# Redesigning a nanobody against a DUF2171 protein

The target was a DUF2171 domain-containing protein from Deinococcus.

Target sequence: MESLRAQITEHLQVKDINGEHVGTVDHLDGDQIKLTKSGSPDGQHHYVSLSDVRSADEVAVYLSKTREEVMA

Starting nanobody, numbered sequentially: QVKLEESGGGLVQAGGSLRLSCAASERAFRINPMAWFRQAPGAEREFVAVISPFDGRTYYADSVKGRFTISRDNAKVTVYLQMNNLKREDTAVYFCAVTLLAFKSVSPEDVLYWGQGTQVTVSS

Co-folded model of the target and the binder:
Amino acid sequence: MESLRAQITEHLQVKDINGEHVGTVDHLDGDQIKLTKSGSPDGQHHYVSLSDVRSADEVAVYLSKTREEVMA
Amino acid sequence: QVKLEESGGGLVQAGGSLRLSCAASERAFRINPMAWFRQAPGAEREFVAVISPFDGRTYYADSVKGRFTISRDNAKVTVYLQMNNLKREDTAVYFCAVTLLAFKSVSPEDVLYWGQGTQVTVSS
């Protein structure tokens, strides 16, 4: 968990279980990943729970759920 | 139980080739990096290669660059290691791994699940 937290940095892409774009990391706020506002069609900040993160590499964070499931 | 099943190991002459395969039991692992490690007798387990989900970004240990190629089939949740121009120092047990993180390499501490290992023996 600490290694994963350290990996979640500004500018990483967020991909869902199918590789679909969810958003771009603004910063980690507790157990929530705050996504940048500029990538939001409704002009609001969106959050993704750290518990939905399955893996990460140097370019992206990958989620265990679909975009629709995590945005609900 | 999560299972990783390696296959394709065996005895091969120096200069020869082998192709290793590893199938993951759960489709959920298609969103994790997958890697190969190896362990020679009397040595610590060492990183060989890793491949990222989806875009297929790869990284290799310097000792195998240009000779080994990692690839994956996301539909089958299977990773492969094509090993060409094999040398005696490539003799080891090769382990498939599903990892949490991949940053140009994989630390063993970031491996979530290990396979049972498959023996590769390179004879002169």

Every structure and outcome here was computed, and none was measured in an experiment.

## 1. Ser52 to Gly, Leu101 to Met

With Ser52 changed to Gly and Leu101 to Met, the nanobody's predicted binding was greatly diminished. Ser52 in CDR2 had hydrogen-bonded to target Asp57, while Leu101 in CDR3 had nestled among target Ser3, Leu4, Gln7 and Ala56. The variant could not be placed reliably, leaving the cause unresolved.

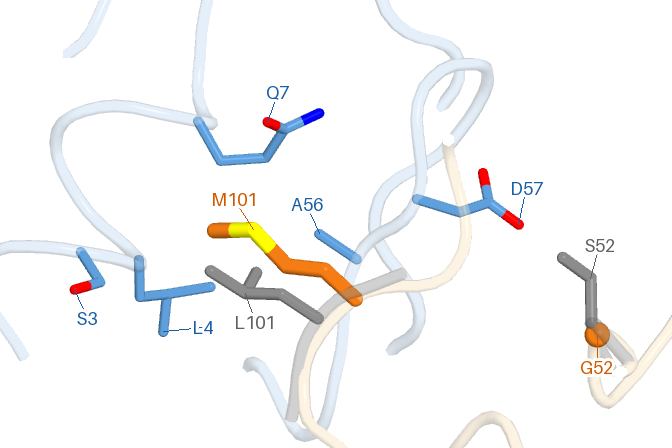
Ser52 to Gly and Leu101 to Met on the earlier pose, with old side chains gray, new ones orange, and target Ser3, Leu4, Gln7, Ala56 and Asp57 blue. These views use one predicted model apiece and draw its polar contacts as dashes; a bond that most other predictions lack is treated as absent in the text.

## 2. Phe54 to Pro, Leu101 to Phe

Changing Phe54 to Pro and Leu101 to Phe was predicted to be strongly unfavorable. Phe54 in CDR2 had rested against target Asn18, Gly19 and Tyr62. No dependable pose emerged, but either losing that ring or crowding the leucine's site could have hurt.

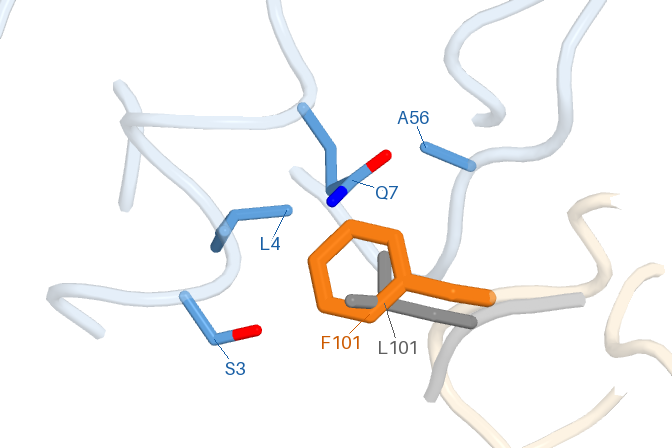
Leu101 to Phe beside target Ser3, Leu4, Gln7 and Ala56.

## 3. Phe54 to Trp

The complex bearing Phe54 to Trp was predicted to be far looser than the starting one. Its arrangement was uncertain, though the result suggested that the patch around target Gly19 and Tyr62 could not accommodate a larger ring.

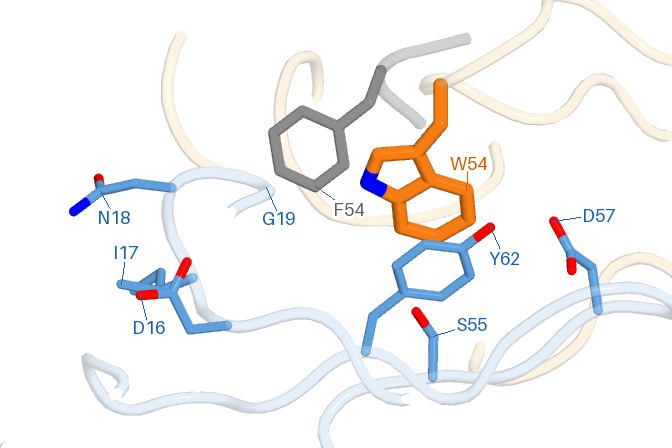
Phe54 to Trp near target Asn18, Gly19 and Tyr62.

## 4. Arg57 to Trp, Leu100 to Lys

Changing binder Arg57 to Trp and Leu100 to Lys sharply diminished predicted binding. Arg57 had leaned on target Val59, and the backbone of Leu100 had hydrogen-bonded to that of target Ala56. Without a trustworthy pose, the added bulk could not be separated from the relocated charge.

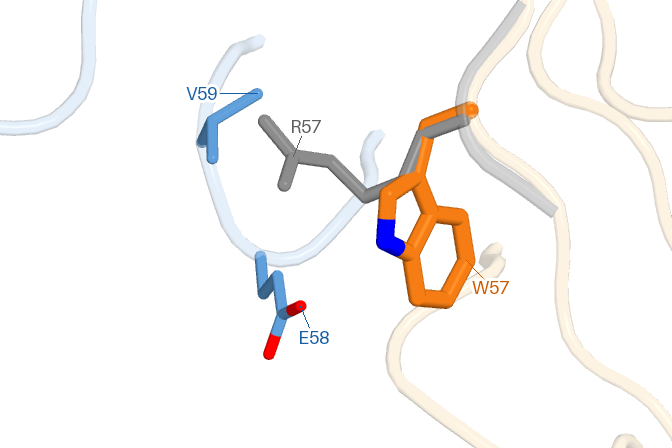
Arg57 to Trp on the earlier pose, with target Glu58 and Val59.

## 5. Phe103 to Ser

Phe103 to Ser in CDR3 was predicted to be favorable. The phenylalanine had touched target Gln7, Asp57 and Glu58, whereas serine reached only Glu58. A small polar group may have suited this acidic surface better.

Elsewhere, binder Pro33 and Ala102 gained packing against target Ser55 and Asp57, respectively, while binder Arg30 and Lys104 lost theirs. The substitution was carried forward.

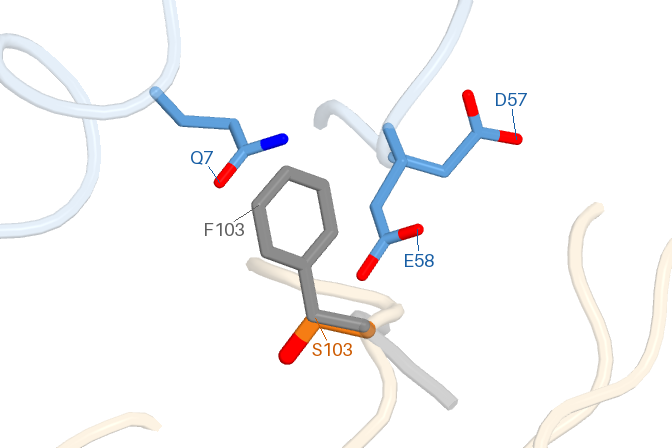
Phe103 to Ser beside target Gln7, Asp57 and Glu58.

## 6. Ile31 to Ala, Asp55 to Glu

With Ile31 changed to Ala and Asp55 to Glu, the modelled complex was tighter than with the best design so far. In CDR1, alanine gave up packing against target Arg54 but kept the contact with Ile17 and the backbone hydrogen bond to Ser55. Binder Glu55, like the aspartate, only grazed target Lys15.

Binder Arg30 and Tyr59 gained hydrogen bonds to target Asn18 and Glu58, respectively, perhaps because the loops settled differently. Both substitutions were kept, their separate contributions unknown.

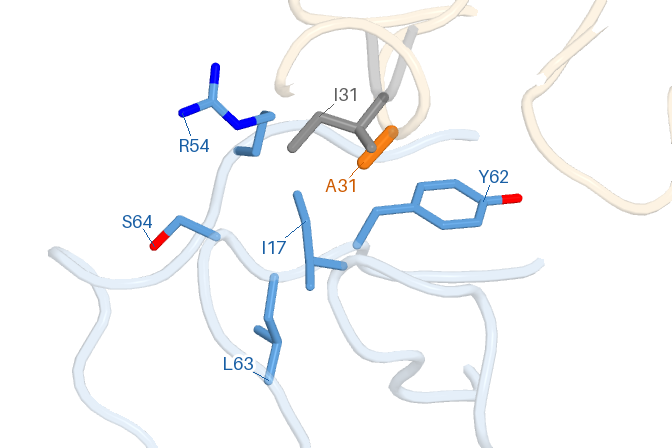
Ile31 to Ala near target Ile17, Arg54 and Ser64.

## 7. Arg57 to Leu, Ala102 to Ser

The variant with Arg57 to Leu and Ala102 to Ser had much weaker predicted binding. Leucine still met target Val59, and serine preserved the backbone bond to target Ala56, so the local contacts did not explain the drop. Farther away, binder Arg30 and Ala31 lost contacts with target Ile17.

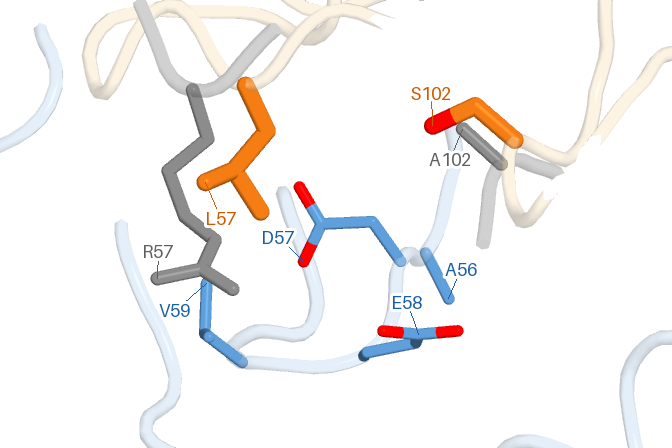
Arg57 to Leu and Ala102 to Ser along target Ala56 through Val59.

## 8. Pro33 to His, Leu100 to Tyr

Changing Pro33 to His and Leu100 to Tyr was computed to be favorable. Proline had only brushed target Ser55. Histidine hydrogen-bonded to Ser55 and Asp57, packed against Ala56, Asp57 and Tyr62, and also bonded to Ser55 through its backbone. Unlike proline, it has both a backbone NH and a polar ring to offer such a strand.

Tyr100 retained leucine's contacts with target Leu4 and Ala56. Binder Arg57 gained a salt bridge to target Asp57 as binder Ser52 lost its bond there, and binder Glu55 and Arg57 both hydrogen-bonded to target Tyr62. The substitutions were carried forward together, neither having been tested alone.

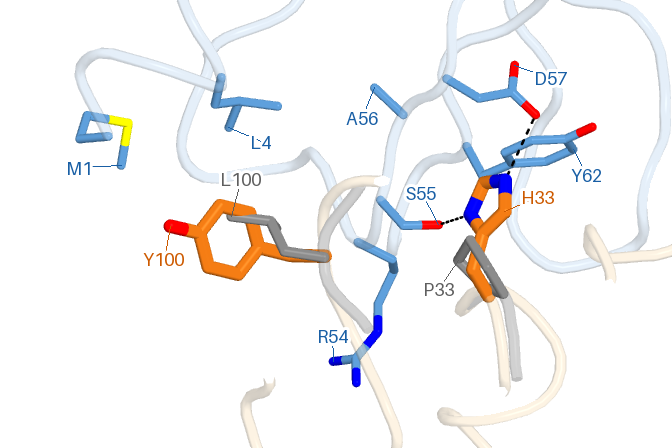
Pro33 to His and Leu100 to Tyr with target Leu4, Ser55, Ala56, Asp57 and Tyr62.

## 9. Ala28 to Asp, Tyr59 to Asp

The complex bearing Ala28 to Asp and Tyr59 to Asp was expected to be far looser than with the best design so far. Asp28 packed against target Ile17 and Arg54, which alanine had only skimmed. Asp59 lost tyrosine's hydrogen bond to target Glu58, plausibly because it was shorter and shared the glutamate's charge.

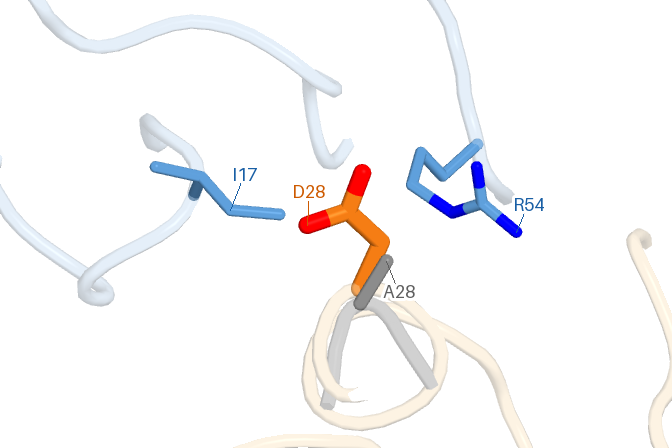
Ala28 to Asp beside target Ile17 and Arg54.

## 10. Arg30 to Phe, Asn32 to Phe

Changing Arg30 to Phe and Asn32 to Phe greatly diminished predicted binding. Arg30 had hydrogen-bonded to target Asn18 and the Ile17 backbone, and Asn32 to the side chain and backbone of target Arg54. Phenyl rings cannot supply those bonds: Phe30 found no stable partner, and Phe32 merely lay against Arg54.

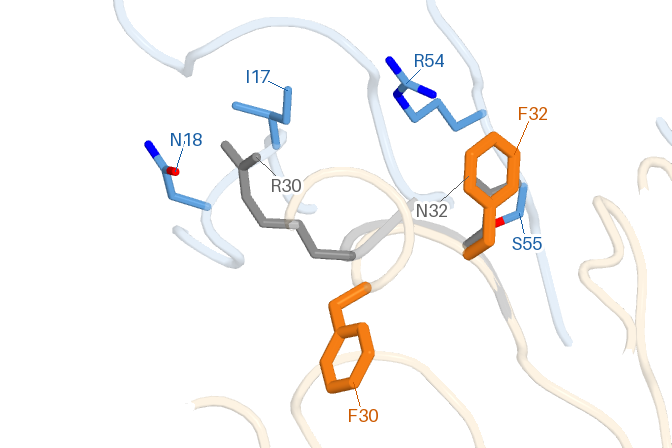
Arg30 to Phe and Asn32 to Phe with target Ile17, Asn18, Arg54 and Ser55.

## 11. Ala28 to Asp, Ser105 to Thr

Ala28 to Asp with Ser105 to Thr was predicted to be highly unfavorable. Neither new residue held a lasting target contact, suggesting an indirect effect. Binder Asn32 lost its hydrogen bonds to target Arg54, which instead engaged the backbones of binder Arg27 and Arg30.

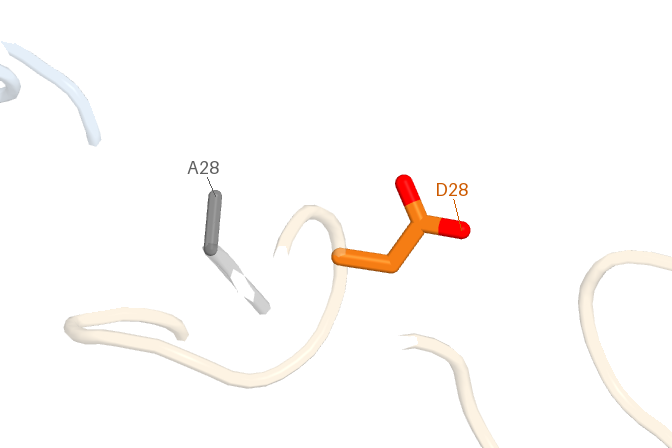
Ala28 to Asp, with the old binder laid onto the new pose and no target residue close enough to draw.

## 12. Asn32 to Phe, Glu55 to Asn

With Asn32 changed to Phe and Glu55 to Asn, the predicted complex was much looser. In the best design so far, Asn32 bonded to target Arg54, while Glu55 formed a salt bridge with target Lys15 and a hydrogen bond with Tyr62. Losing the amide and the charge may have mattered, but the variant's placement was too uncertain to tell.

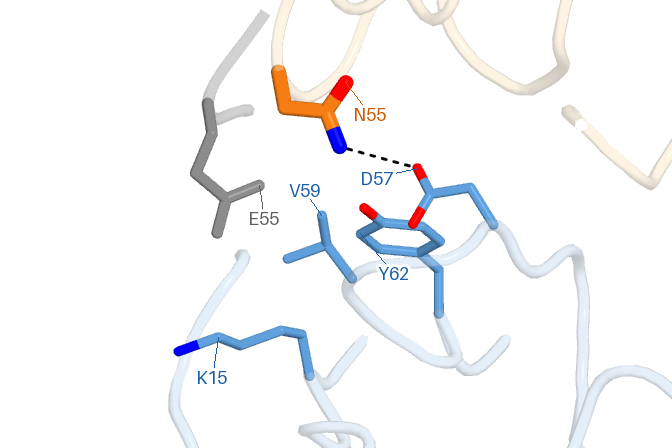
Glu55 to Asn near target Lys15, Asp57, Val59 and Tyr62.

## 13. Phe54 to Val, Glu55 to Gln

Changing Phe54 to Val and Glu55 to Gln severely reduced predicted binding. No reliable pose was found. Valine presumably covered less of the patch at target Gly19 and Tyr62, and neutral glutamine could not form the salt bridge to target Lys15.

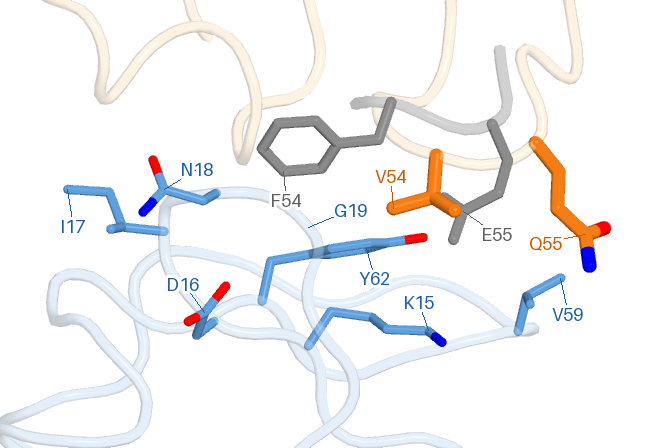
Phe54 to Val and Glu55 to Gln near target Lys15, Asn18, Gly19 and Tyr62.

## 14. Arg57 to Phe, Ser103 to Pro

Arg57 to Phe with Ser103 to Pro was computed to be very unfavorable. Phenylalanine lay against target Asp57 and Glu58, giving up arginine's salt bridge to Asp57 and hydrogen bond to Tyr62. Proline, like serine, made only glancing contact, although it may have constrained CDR3.

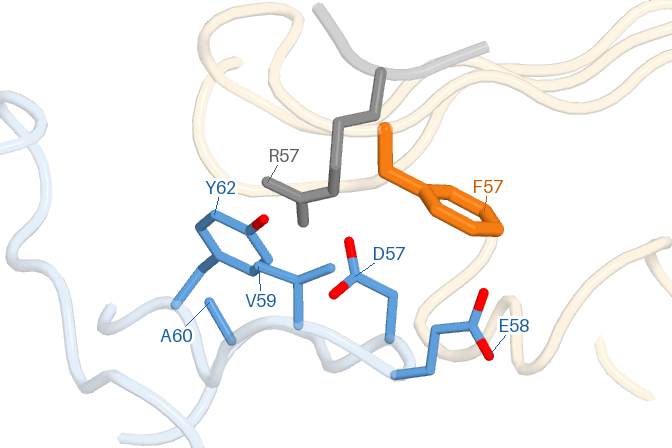
Arg57 to Phe beside target Asp57, Glu58, Val59 and Tyr62.

## 15. Arg57 to His, Ser103 to Thr

The complex bearing Arg57 to His and Ser103 to Thr was predicted to be looser than with the best design so far. Histidine, shorter and usually neutral, lost arginine's hold on target Asp57, Val59 and Tyr62. Threonine's fuller contact with target Glu58 apparently did not compensate.

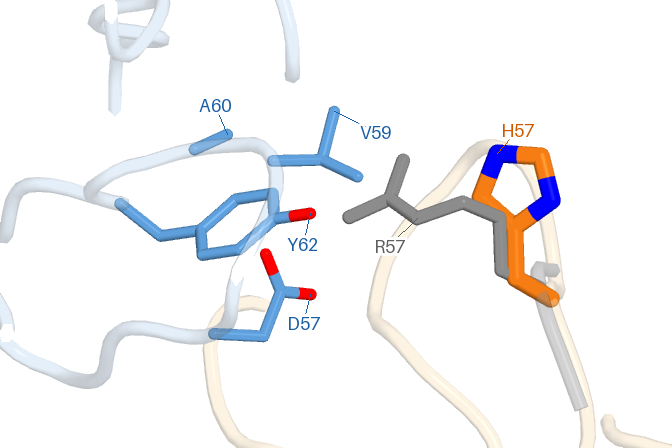
Arg57 to His near target Asp57, Val59 and Tyr62.

## 16. Ala28 to Asp

Ala28 to Asp alone diminished predicted binding. Alanine's faint contacts with target Ile17 and Arg54 vanished, as did the bond from binder Asn32 to the Arg54 backbone and that from the His33 backbone to target Ser55. Aspartate may have disturbed CDR1, and it formed no salt bridge with the arginine.

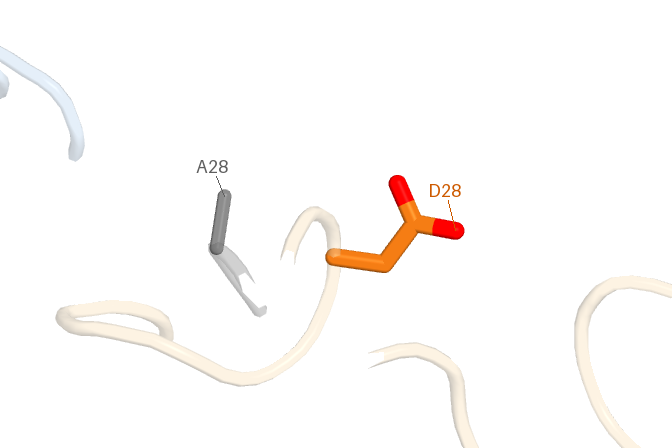
Ala28 to Asp, with the earlier binder overlaid on the new pose and no target residue within drawing range.

## 17. His33 to Trp, Tyr100 to Trp

Changing His33 to Trp and Tyr100 to Trp was predicted to be strongly unfavorable. Of histidine's target partners, Trp33 kept only Asp57. Trp100 spread onto target Met1 and Arg54, but binder Ala102 lost its backbone bond to target Ala56. The larger rings may have shifted the loops out of alignment.

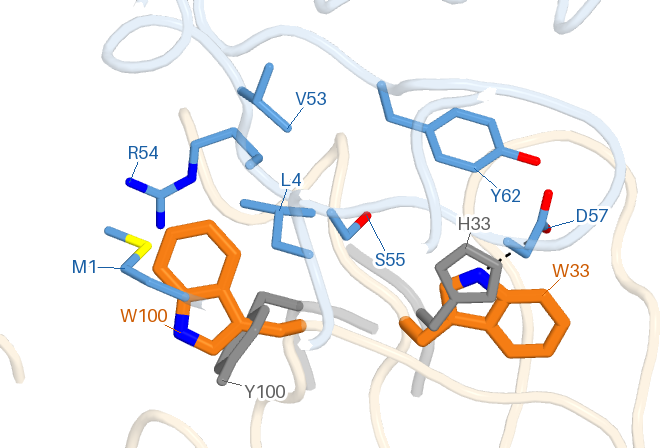
His33 to Trp and Tyr100 to Trp with target Met1, Leu4, Arg54, Ser55 and Asp57.

## 18. Ala102 to Asn

The complex bearing Ala102 to Asn was modelled as far looser than with the best design so far. The backbone bond to target Ala56 gave way to a marginal contact, and binder His33 lost its packing there too. Asparagine was probably too large for this close approach.

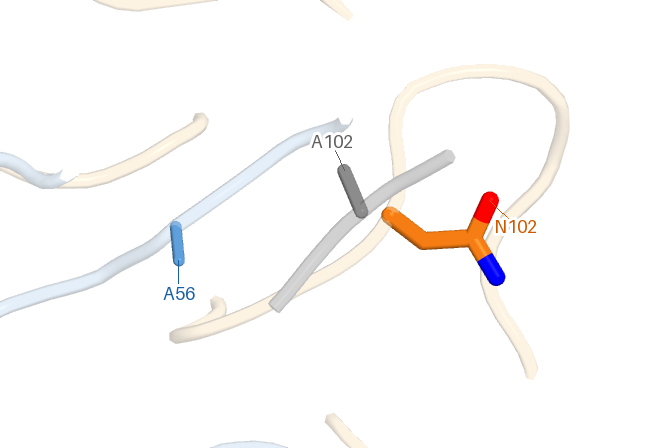
Ala102 to Asn beside target Ala56.

## What this target wants from a binder

The best design overall was variant 8, which carried Ile31 to Ala, Pro33 to His, Asp55 to Glu, Leu100 to Tyr and Phe103 to Ser. Its interface was confidently modelled, and its predicted binding was far better than at the start.

Final sequence: QVKLEESGGGLVQAGGSLRLSCAASERAFRANHMAWFRQAPGAEREFVAVISPFEGRTYYADSVKGRFTISRDNAKVTVYLQMNNLKREDTAVYFCAVTYLASKSVSPEDVLYWGQGTQVTVSS

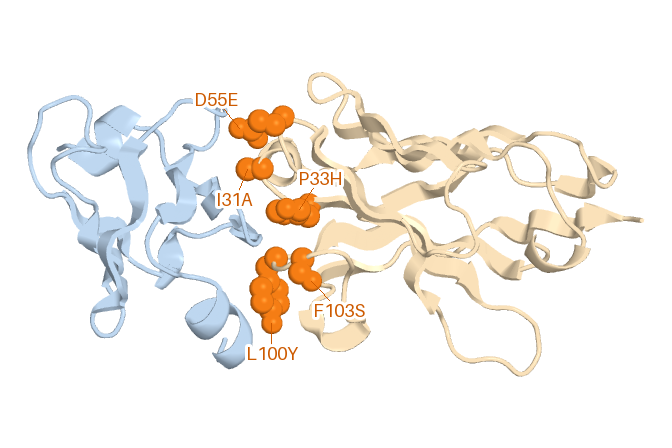
The final complex, with the target pale blue, the binder pale orange and the substituted side chains as orange spheres.

The predictions favored a binder that gripped the target strand from Arg54 to Asp57 through hydrogen bonds. CDR1 supplied a small Ala31 and polar Asn32 and His33, with Arg30 reaching target Ile17 and Asn18. CDR3 bonded to target Ala56 through the backbones of Tyr100 and a small Ala102, with aliphatic Leu101 against the target's helix and serine preferred over phenylalanine at 103.

In CDR2, the favored design set Pro53 and the phenyl ring of Phe54 against target Tyr62, paired the long, charged Glu55 and Arg57 with target Lys15 and Asp57, and offered the Tyr59 hydroxyl to target Glu58.

Single substitutions argued against aspartate at binder position 28, tryptophan at 54 and asparagine at 102. Paired substitutions, with less certainty about the cause, argued against replacing the polar side chains at 30, 32, 33 and 57 with bulky hydrophobic ones, or removing the charges at 55 and 57.